Side-chain substitutions in a minibinder against an Ekhidna SiaC family protein

The site on the SiaC family regulatory phosphoprotein domain-containing protein from Ekhidna posed a problem of mixed chemistry. Its aromatic and aliphatic side chains lay among acidic, basic and hydroxyl-bearing ones, so a binder had to cover nonpolar surface without leaving charged groups cut off from water or a partner. All structures and outcomes described here were model predictions, and none was measured experimentally.

Target sequence: MKESYIREATRTTPYACVNFQAGKIELQGRSSPENTMEFYEPFIRAITMIGKLNKEKIEADFKLMYFNTSSARCIYLIVKQLKRLEDSGKNVVINWYAEEDDEDMLETGMDFQDIVDINFNIIMTKSTDEYV

Starting binder, 81 residues: SSAAEEVKDKLRELFELEDTDEDVKDFYDLLKEYGITEDDADELLDFSVSEATPFSSAIIRILLSFFEAADRYREYLRENR

Co-folded model of the target and the binder:
């Protein structure tokens, strides 16, 4: 079995990783794919595969700078799949990262938090070093 | 046909509803339980057609409510087979 599913970030798609050994899921960057389901379907399938493994703790990190509305549907599907994994007996934690001055991303994280009954943390980060 | 009829057609297509006015009405009733008015749903369907629309937490909040209502409706259909 592969140790990880990995898609490197592009200009329009985020970094996507499912580490099967560690039970870690990460989505990082900007999401405005040309074909949204083509990008997200294999990532969601990899998340589903974690449920078939003998790994009890799953941690999912969402470090999104931006996503369009078609990506929002896929992120919703991912969050619901994580809830299904928890319902199956896994210990699931979702971490939603947003910079402290990104009100839209912070509020969006709280909205996702409200729609699922799961351990869902909103993590504010300091703004990046953007000098010059 | 009116803009409202076009929105209903896109709603049927997007959520794979049966081609009956009863199914669409039941879906709108579920939307009301989630606090989505018909005007909000109409705006959401227009927004959904334009996938390049800039990020907005207000629109994402409406989309999430819409997705939750769609899931509830699919559960209802499954239970009534």
């Amino acid at each position: 079995m592969k140790e990880s599913y990995i898609r490197e970030a592009t200009r329009t798609t985020p970094y996507a990783c499912v580490n099967f050994q560690a039970g870690k899921i990460e989505l990082q960057g900007r999401s405005s794919p040309e074909n949204t389901m083509e990008f997200y379907e294999p990532f969601i399938r990899a998340i589903t595969m974690i449920g078939k493994l003998n790994k009890e703790k799953i941690e999912a990190d969402f470090k999104l700078m931006y996503f369009n509305t078609s990506s929002a549907r896929c992120i919703y599907l991912i969050v619901k799949q994580l809830k299904r994994l928890e319902d199956s007996g896994k210990n699931v934690v979702i971490n939603w990262y947003a910079e402290e001055d990104d009100e839209d991303m912070l509020e969006t994280g709280m909205d996702f938090q409200d729609i699922v009954d799961i351990n869902f943390n909103i993590i504010m980060t300091k703004s990046t070093d953007e000098y010059v | 046909s009116s803009a409202a009829e076009e929105v209903k057609d896109k709603l049927r297509e997007l959520f794979e509803l049966e081609d009956t006015d009863e199914d669409v009405k039941d879906f709108y009733d579920l939307l009301k339980e989630y606090g989505i008015t018909e005007d909000d749903a109409d705006e959401l369907l227009d927004f959904s057609v334009s996938e390049a629309t800039p990020f907005s937490s207000a629109i994402i909040r409406i989309l999430l409510s819409f997705f939750e209502a769609a899931d509830r409706y699919r559960e209802y259909l499954r239970e009534n087979r």

The binder initially engaged the target mainly through helix 4 and the loop preceding it. Each design was made by substituting binder residues in the baseline, the best design up to that point, and was compared with it.

In design 1, the predicted effect of F55Y+S57P+L64M+D71I was weaker binding. The binder's loop residue Phe55 had rested against target Tyr66, Phe67, Asp104, Met105 and Thr108, and its Leu64 against target Asp111, Phe112 and Ile115. Binder Ser57 and Asp71 had supplied hydrogen bonds that proline and isoleucine side chains cannot form. No reliable pose emerged, and the cause could not be isolated.

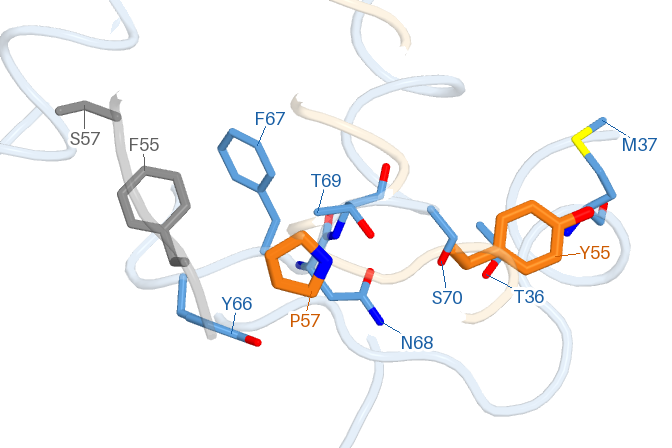
F55Y+S57P overlaid on the earlier pose near target Tyr66, Phe67 and Thr69, with old side chains gray, new ones orange and target residues blue. Only one of the repeated predictions is pictured each time, with dashes for its possible hydrogen bonds; the discussion ignores those that don't recur across predictions.

Design 2, F47L+E51F+L63R, was a predicted setback. Binder Phe47 in helix 3 and Leu63 in helix 4 had both leaned on target Thr69, while binder Glu51 grazed target Asn68. Placing a charged arginine in a packed position may have been costly, although the new complex could not be modelled with confidence.

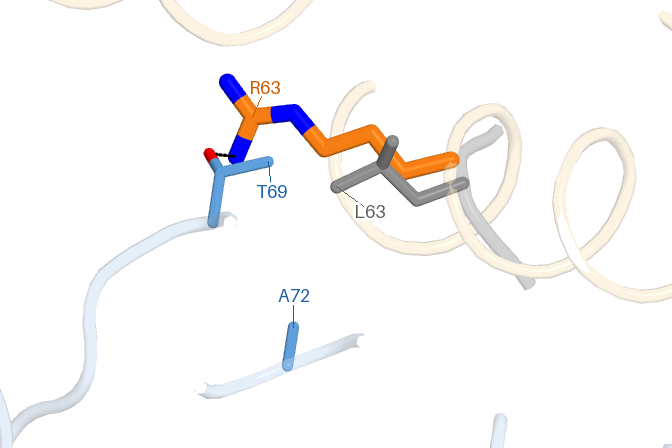
L63R beside target Thr69 and Ala72.

Following S57Y+R61N in design 3, the complex was computed to be less stable. In helix 4, Ser57 had hydrogen-bonded to target Asp104 and Glu107, and Arg61 had formed salt bridges with target Glu107 and Asp111. The new geometry was uncertain, but a bulky tyrosine and a short, neutral asparagine plausibly suited this acidic patch less well.

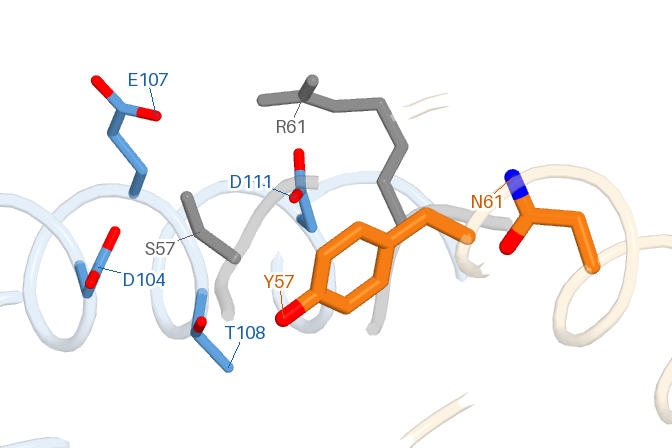
S57Y+R61N overlaid on the earlier pose, with target Asp104, Glu107 and Asp111.

In design 4, L45A+I59V was predicted to enhance affinity, and it became the baseline. Binder position 45, in helix 3, had no persistent target contact before or after, and position 59, in helix 4, only brushed target Thr69 in either form. Both side chains became smaller, but their contacts did not explain the gain.

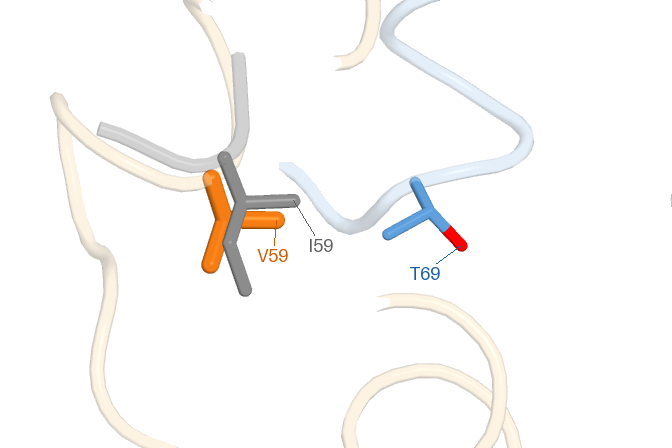
I59V beside target Thr69.

The expected effect of P54S+F55D+S65L, design 5, was weaker binding. Binder Pro54 had lightly touched target Tyr66, and binder Ser65 had lacked a lasting partner. Exchanging the broadly packed Phe55 ring for a carboxylate near target Asp104 may have been unfavorable in this baseline, but no dependable pose was available to confirm it.

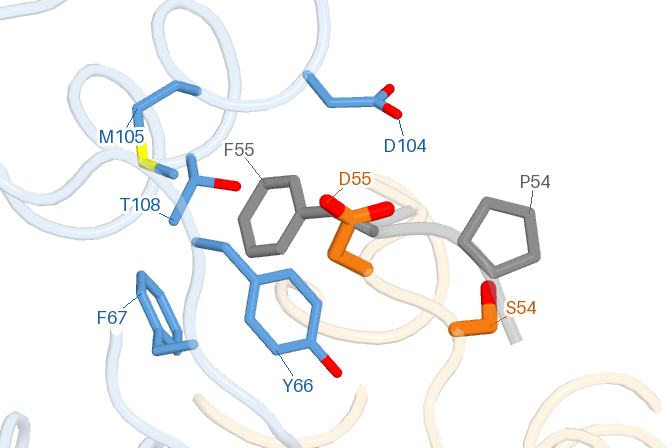
P54S+F55D with target Tyr66, Phe67 and Asp104.

Design 6, F55I+R61K+E68K, was modelled as a step backward, with its placement unresolved. Binder Glu68 in helix 4 had hydrogen-bonded to target Tyr76 and paired with target Lys80. A lysine there probably turned attraction into repulsion, though the loss of the loop's aromatic ring and of the arginine could also have contributed.

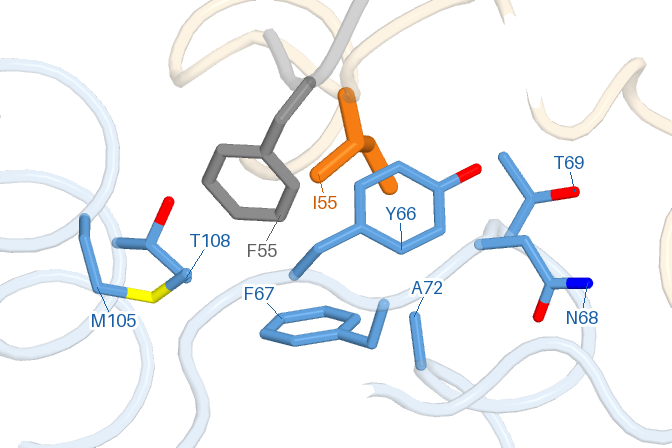
F55I with target Tyr66, Phe67, Met105 and Thr108.

After S2A+R61K in design 7, the predicted complex was about equally stable, and the baseline was kept. Binder position 2 stayed out of contact. The new Lys61 still lay against target Asp111 but lost the arginine's salt bridges. Meanwhile, binder Asp71 paired with target Lys80 and binder Leu64 reached target Ile115, possibly offsetting that loss.

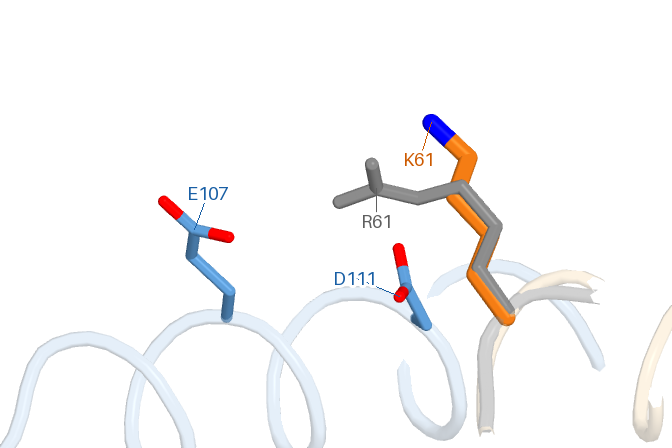
R61K with target Glu107 and Asp111.

In design 8, F47L+S57H+L64Y+E68G was predicted to reduce affinity sharply. Glycine removed the binder side chain that had engaged target Tyr76 and Lys80, and it generally destabilizes helices. Tyrosine may also have crowded the space that binder Leu64 had filled among target Tyr76, Asp111 and Phe112. Without a trustworthy pose, these effects could not be separated from those at positions 47 and 57.

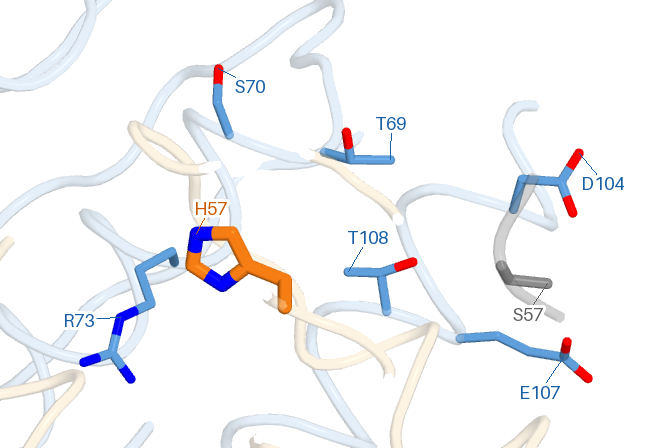
S57H overlaid on the earlier pose, with target Asp104, Glu107 and Thr108.

The computed effect of F55I+S57P, design 9, was weaker binding. Binder Ile55 touched target Phe67 and Thr69, giving up the ring's contacts with target Tyr66, Asp104, Met105 and Thr108. Binder Pro57 sat against target Asp104 and Glu107 without serine's hydrogen bonds. Added packing by binder Pro54 and Leu64 apparently did not compensate.

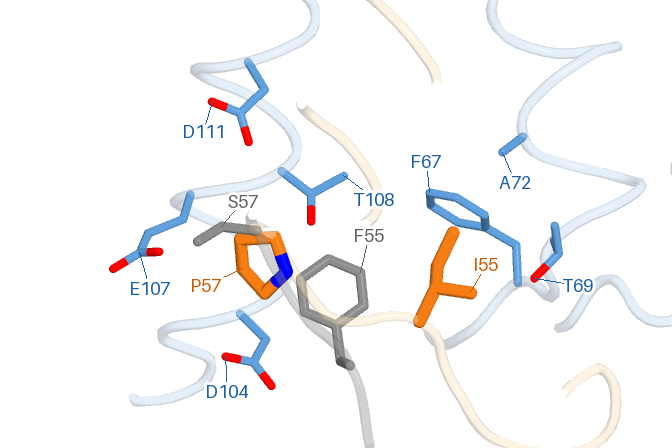
F55I+S57P near target Phe67, Thr69, Asp104 and Glu107, with the old binder overlaid on the new pose.

Design 10, F47L+P54I+L64I+F67L, was likewise a predicted setback and gave no well-defined pose. The binder's Phe67, in helix 4, had covered target Ala72, Arg73 and Tyr76. Leucine offered less surface there and at position 47, while the isoleucines could have loosened the loop and altered the fit against target Phe112.

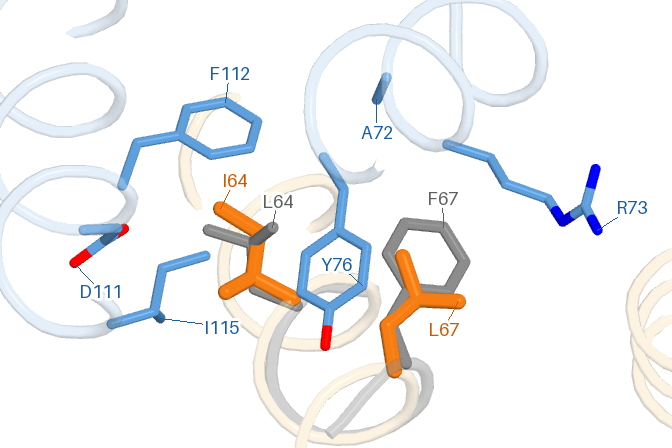
L64I+F67L with target Arg73, Tyr76, Phe112 and Ile115.

Following F15L+D40E in design 11, modelled stability was essentially unchanged, and neither substitution was retained. Binder Phe15 in helix 1 had only skimmed target Arg73, a contact that leucine lost at little apparent cost. Position 40 in helix 3 remained acidic and outside the interface.

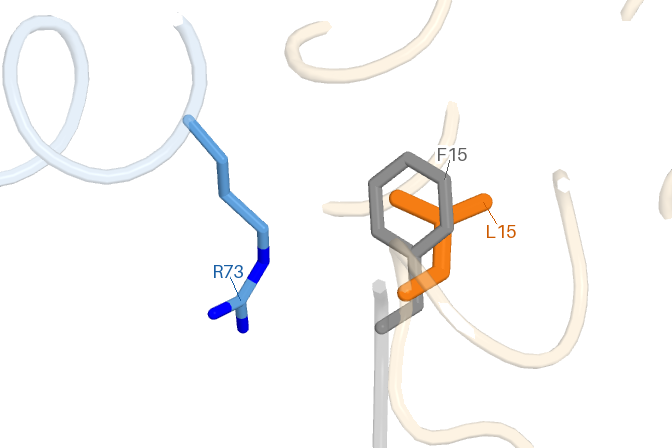
F15L near target Arg73.

In design 12, I60Q+F67M was computed to be strongly affinity-reducing. Binder Ile60 in helix 4 had packed against target Phe67 and Thr108, so glutamine probably brought a polar amide into a largely nonpolar contact. Methionine also replaced the binder ring beside target Arg73 and Tyr76 with a flexible chain. The resulting arrangement was uncertain.

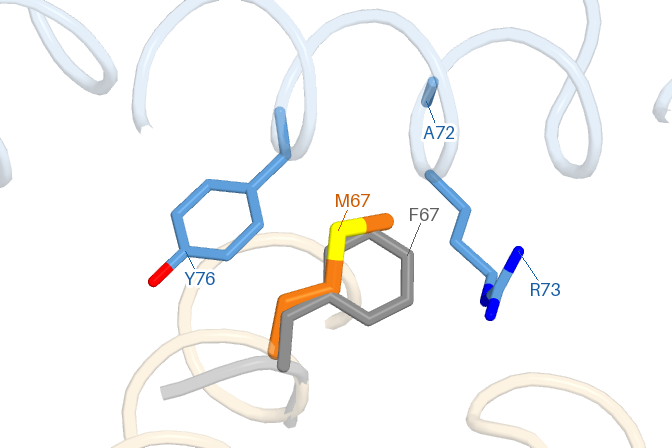
F67M with target Ala72, Arg73 and Tyr76.

The predicted effect of F55L+S57P+R74Q, design 13, was weaker binding. Binder Leu55 met target Asn68 and Thr69 instead of the ring's former partners, and Pro57 again traded hydrogen bonds for packing. Glutamine at binder position 74 removed a positive charge close to target Arg73, but any benefit appeared to be outweighed.

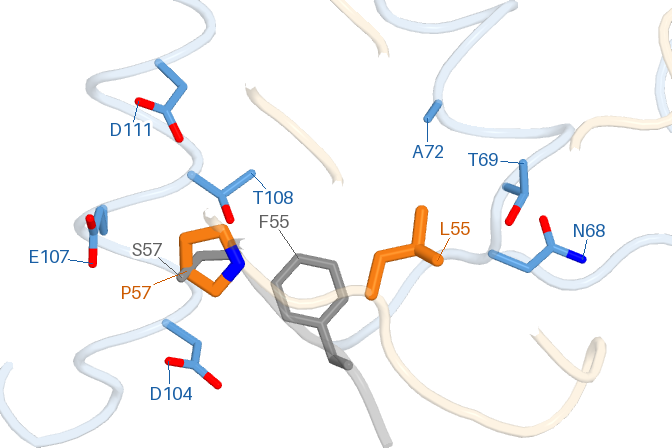
F55L+S57P with target Asn68, Thr69, Asp104 and Glu107.

Design 14, L14F+F55L+L63I+E68K, was a large setback in the predictions and could not be placed reliably. Binder Leu14 had made a backbone hydrogen bond with target Arg73, and binder Leu63 had contacted target Thr69. As in design 6, loss of the Phe55 ring accompanied a charge reversal opposite target Lys80, making both plausible contributors.

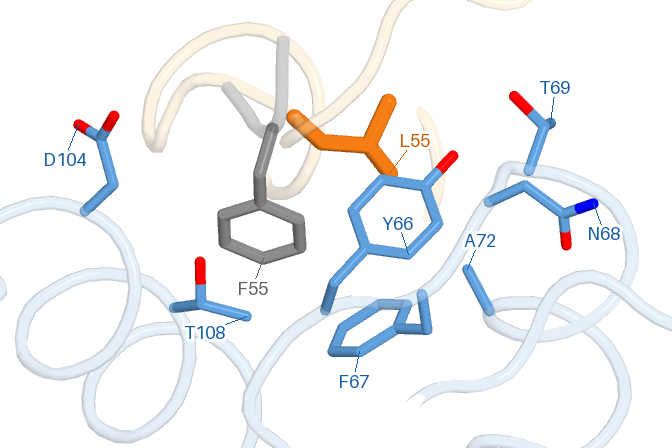
F55L with target Tyr66, Phe67 and Thr69.

After F55Y+R61L+F67Y in design 15, the complex was predicted to be far less stable. Leucine could not reproduce the salt bridges from binder Arg61 to target Glu107 and Asp111, and each tyrosine added a hydroxyl to a packed ring, where it may have lacked a partner. The pose was too uncertain to distinguish these explanations.

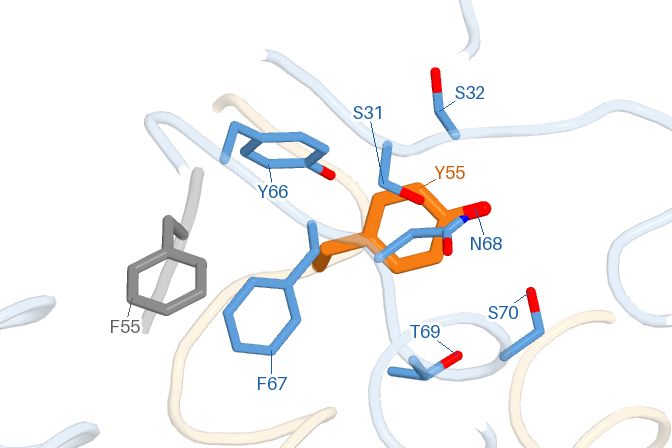
F55Y overlaid on the earlier pose, with target Tyr66, Phe67 and Asn68.

In design 16, D21S+S48A+S57P+S65L was predicted to enhance affinity greatly, and all four substitutions entered the baseline. In helix 4, Leu65 reached target Ile115, adding a nonpolar contact where serine had made none, while Pro57 lay against target Asp104 and Glu107 without hydrogen bonding. Ala48 in helix 3 gave up a hydrogen bond to target Thr69, and loop position 21 remained out of contact.

The binder also shifted on the target. Its Asp46 gained a salt bridge with target Arg73, and its Val49 settled against target Ser70 and Arg73. Binder Phe55 left target Met105 and Thr108, and binder Ile60 left target Phe67. S57P had appeared in less favorable designs, as had S65L, but always with Phe55 replaced. The gain therefore probably depended on the combination and its new pose, and no single substitution could be credited.

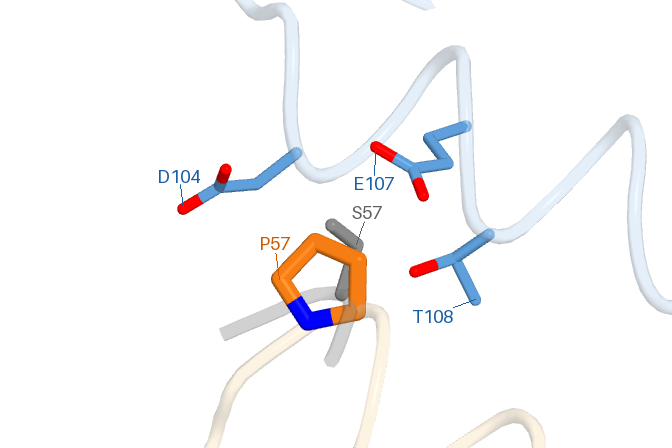
S57P with target Asp104, Glu107 and Thr108.

The expected effect of E18G+E22A+A58K+R81Q, design 17, was neither stronger nor weaker binding, so the baseline stood. Position 58 lay in helix 4 and the others in binder loops. None touched the target consistently before or after, which probably explained why their charges could change so freely.

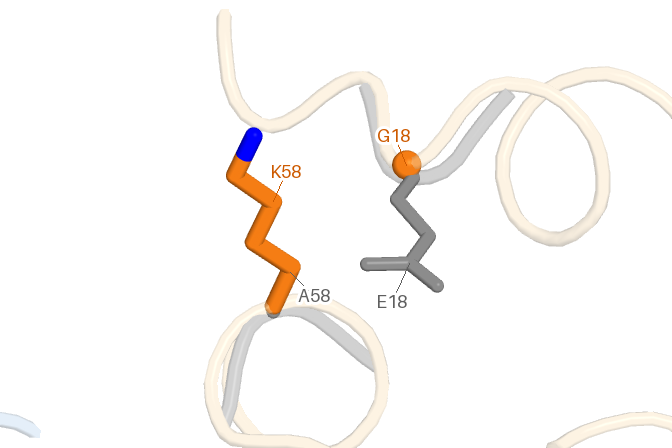
E18G+A58K, with no target residue near enough to be drawn.

Design 18, F55L+P57H+R72V, was a major predicted setback. Binder Leu55 exchanged target Phe67 for Asn68 and Thr69. The larger His57 kept contact with target Glu107 and hydrogen-bonded to target Asp111 but left Asp104, while binder Val72 lost arginine's marginal contact with target Ile115. Poorer seating of the loop and the adjoining helix may have outweighed a hydrogen bond gained between binder Asp71 and target Tyr76.

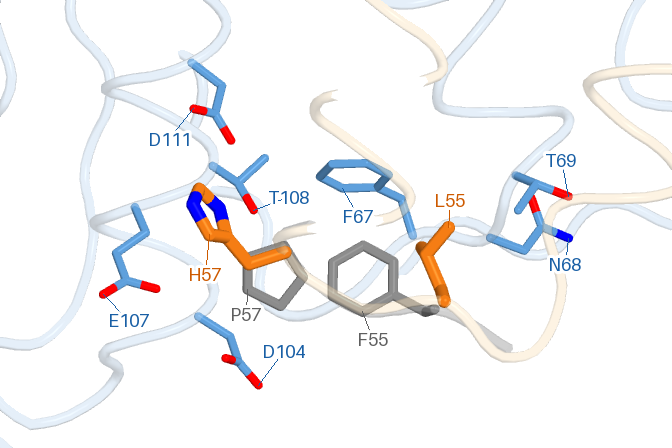
F55L+P57H with target Phe67, Thr69, Glu107 and Asp111.

Following P54S+F55D+R81Q in design 19, the modelled complex was more stable, and the substitutions were kept. Binder Phe55 had by then packed only against target Phe67, whereas Asp55 both contacted and hydrogen-bonded to target Tyr66. Binder Ser54 grazed target Thr69, and Gln81 stayed clear of the target. The same loop pair had fared worse in design 5, suggesting that a polar side chain became useful once the shifted pose had reduced the ring's packing role.

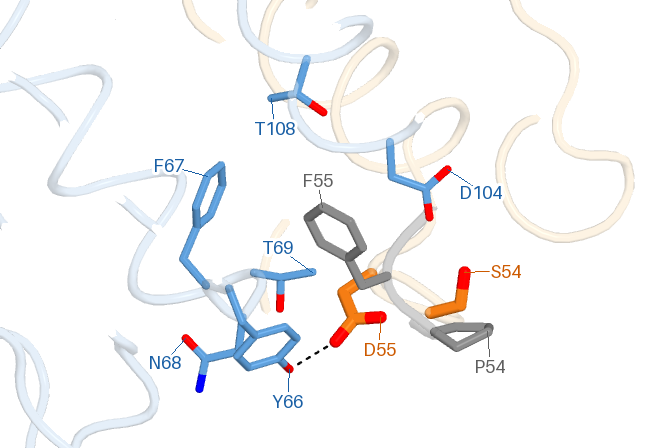
P54S+F55D with target Tyr66, Phe67 and Thr69.

Design 19 was the best overall and was predicted to bind far better than the starting binder. It carried D21S+L45A+S48A+P54S+F55D+S57P+I59V+S65L+R81Q.

Final binder sequence: SSAAEEVKDKLRELFELEDTSEDVKDFYDLLKEYGITEDDADELADFAVSEATSDSPAVIRILLLFFEAADRYREYLRENQ

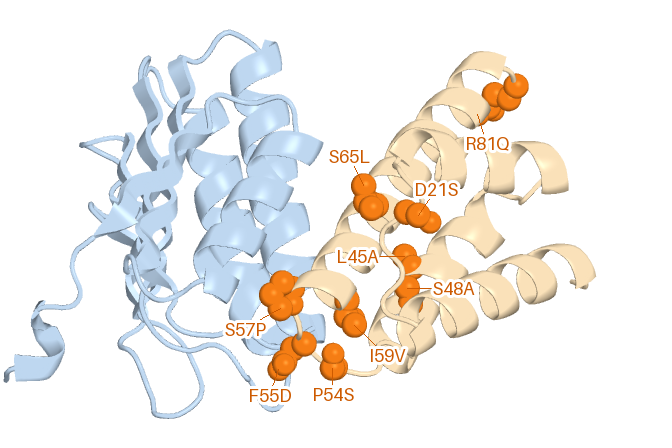
The whole final complex, with the target pale blue, the binder pale orange and side chains that differ from the start as orange spheres.

Taken together, the predictions favored a binder helix with a nonpolar face: Ile60 and Leu63 against target Thr69, Leu64 against target Tyr76, Phe112 and Ile115, Leu65 against target Ile115, and Phe67 across target Arg73 and Tyr76. Complementary charges bordered this face, with binder Asp46 opposite target Arg73, binder Arg61 opposite target Asp111, and binder Glu68 and Asp71 opposite target Lys80. In the final pose, compact side chains served at binder Val49, beside target Ser70 and Arg73, and at binder Pro57, beside target Asp104 and Glu107. Binder position 55 depended on context, favoring phenylalanine while broadly packed and, alongside Ser54, an aspartate directed at target Tyr66 after the shift.

The predictions disfavored designs with polar or charged residues at binder positions 60 or 63, replacements for Leu64 or Phe67, an aliphatic residue at 55, a bulky aromatic at 57, or loss of the positive charge at 61 or the negative charge at 68. Because substitutions were always made in groups, each of these preferences remained an inference.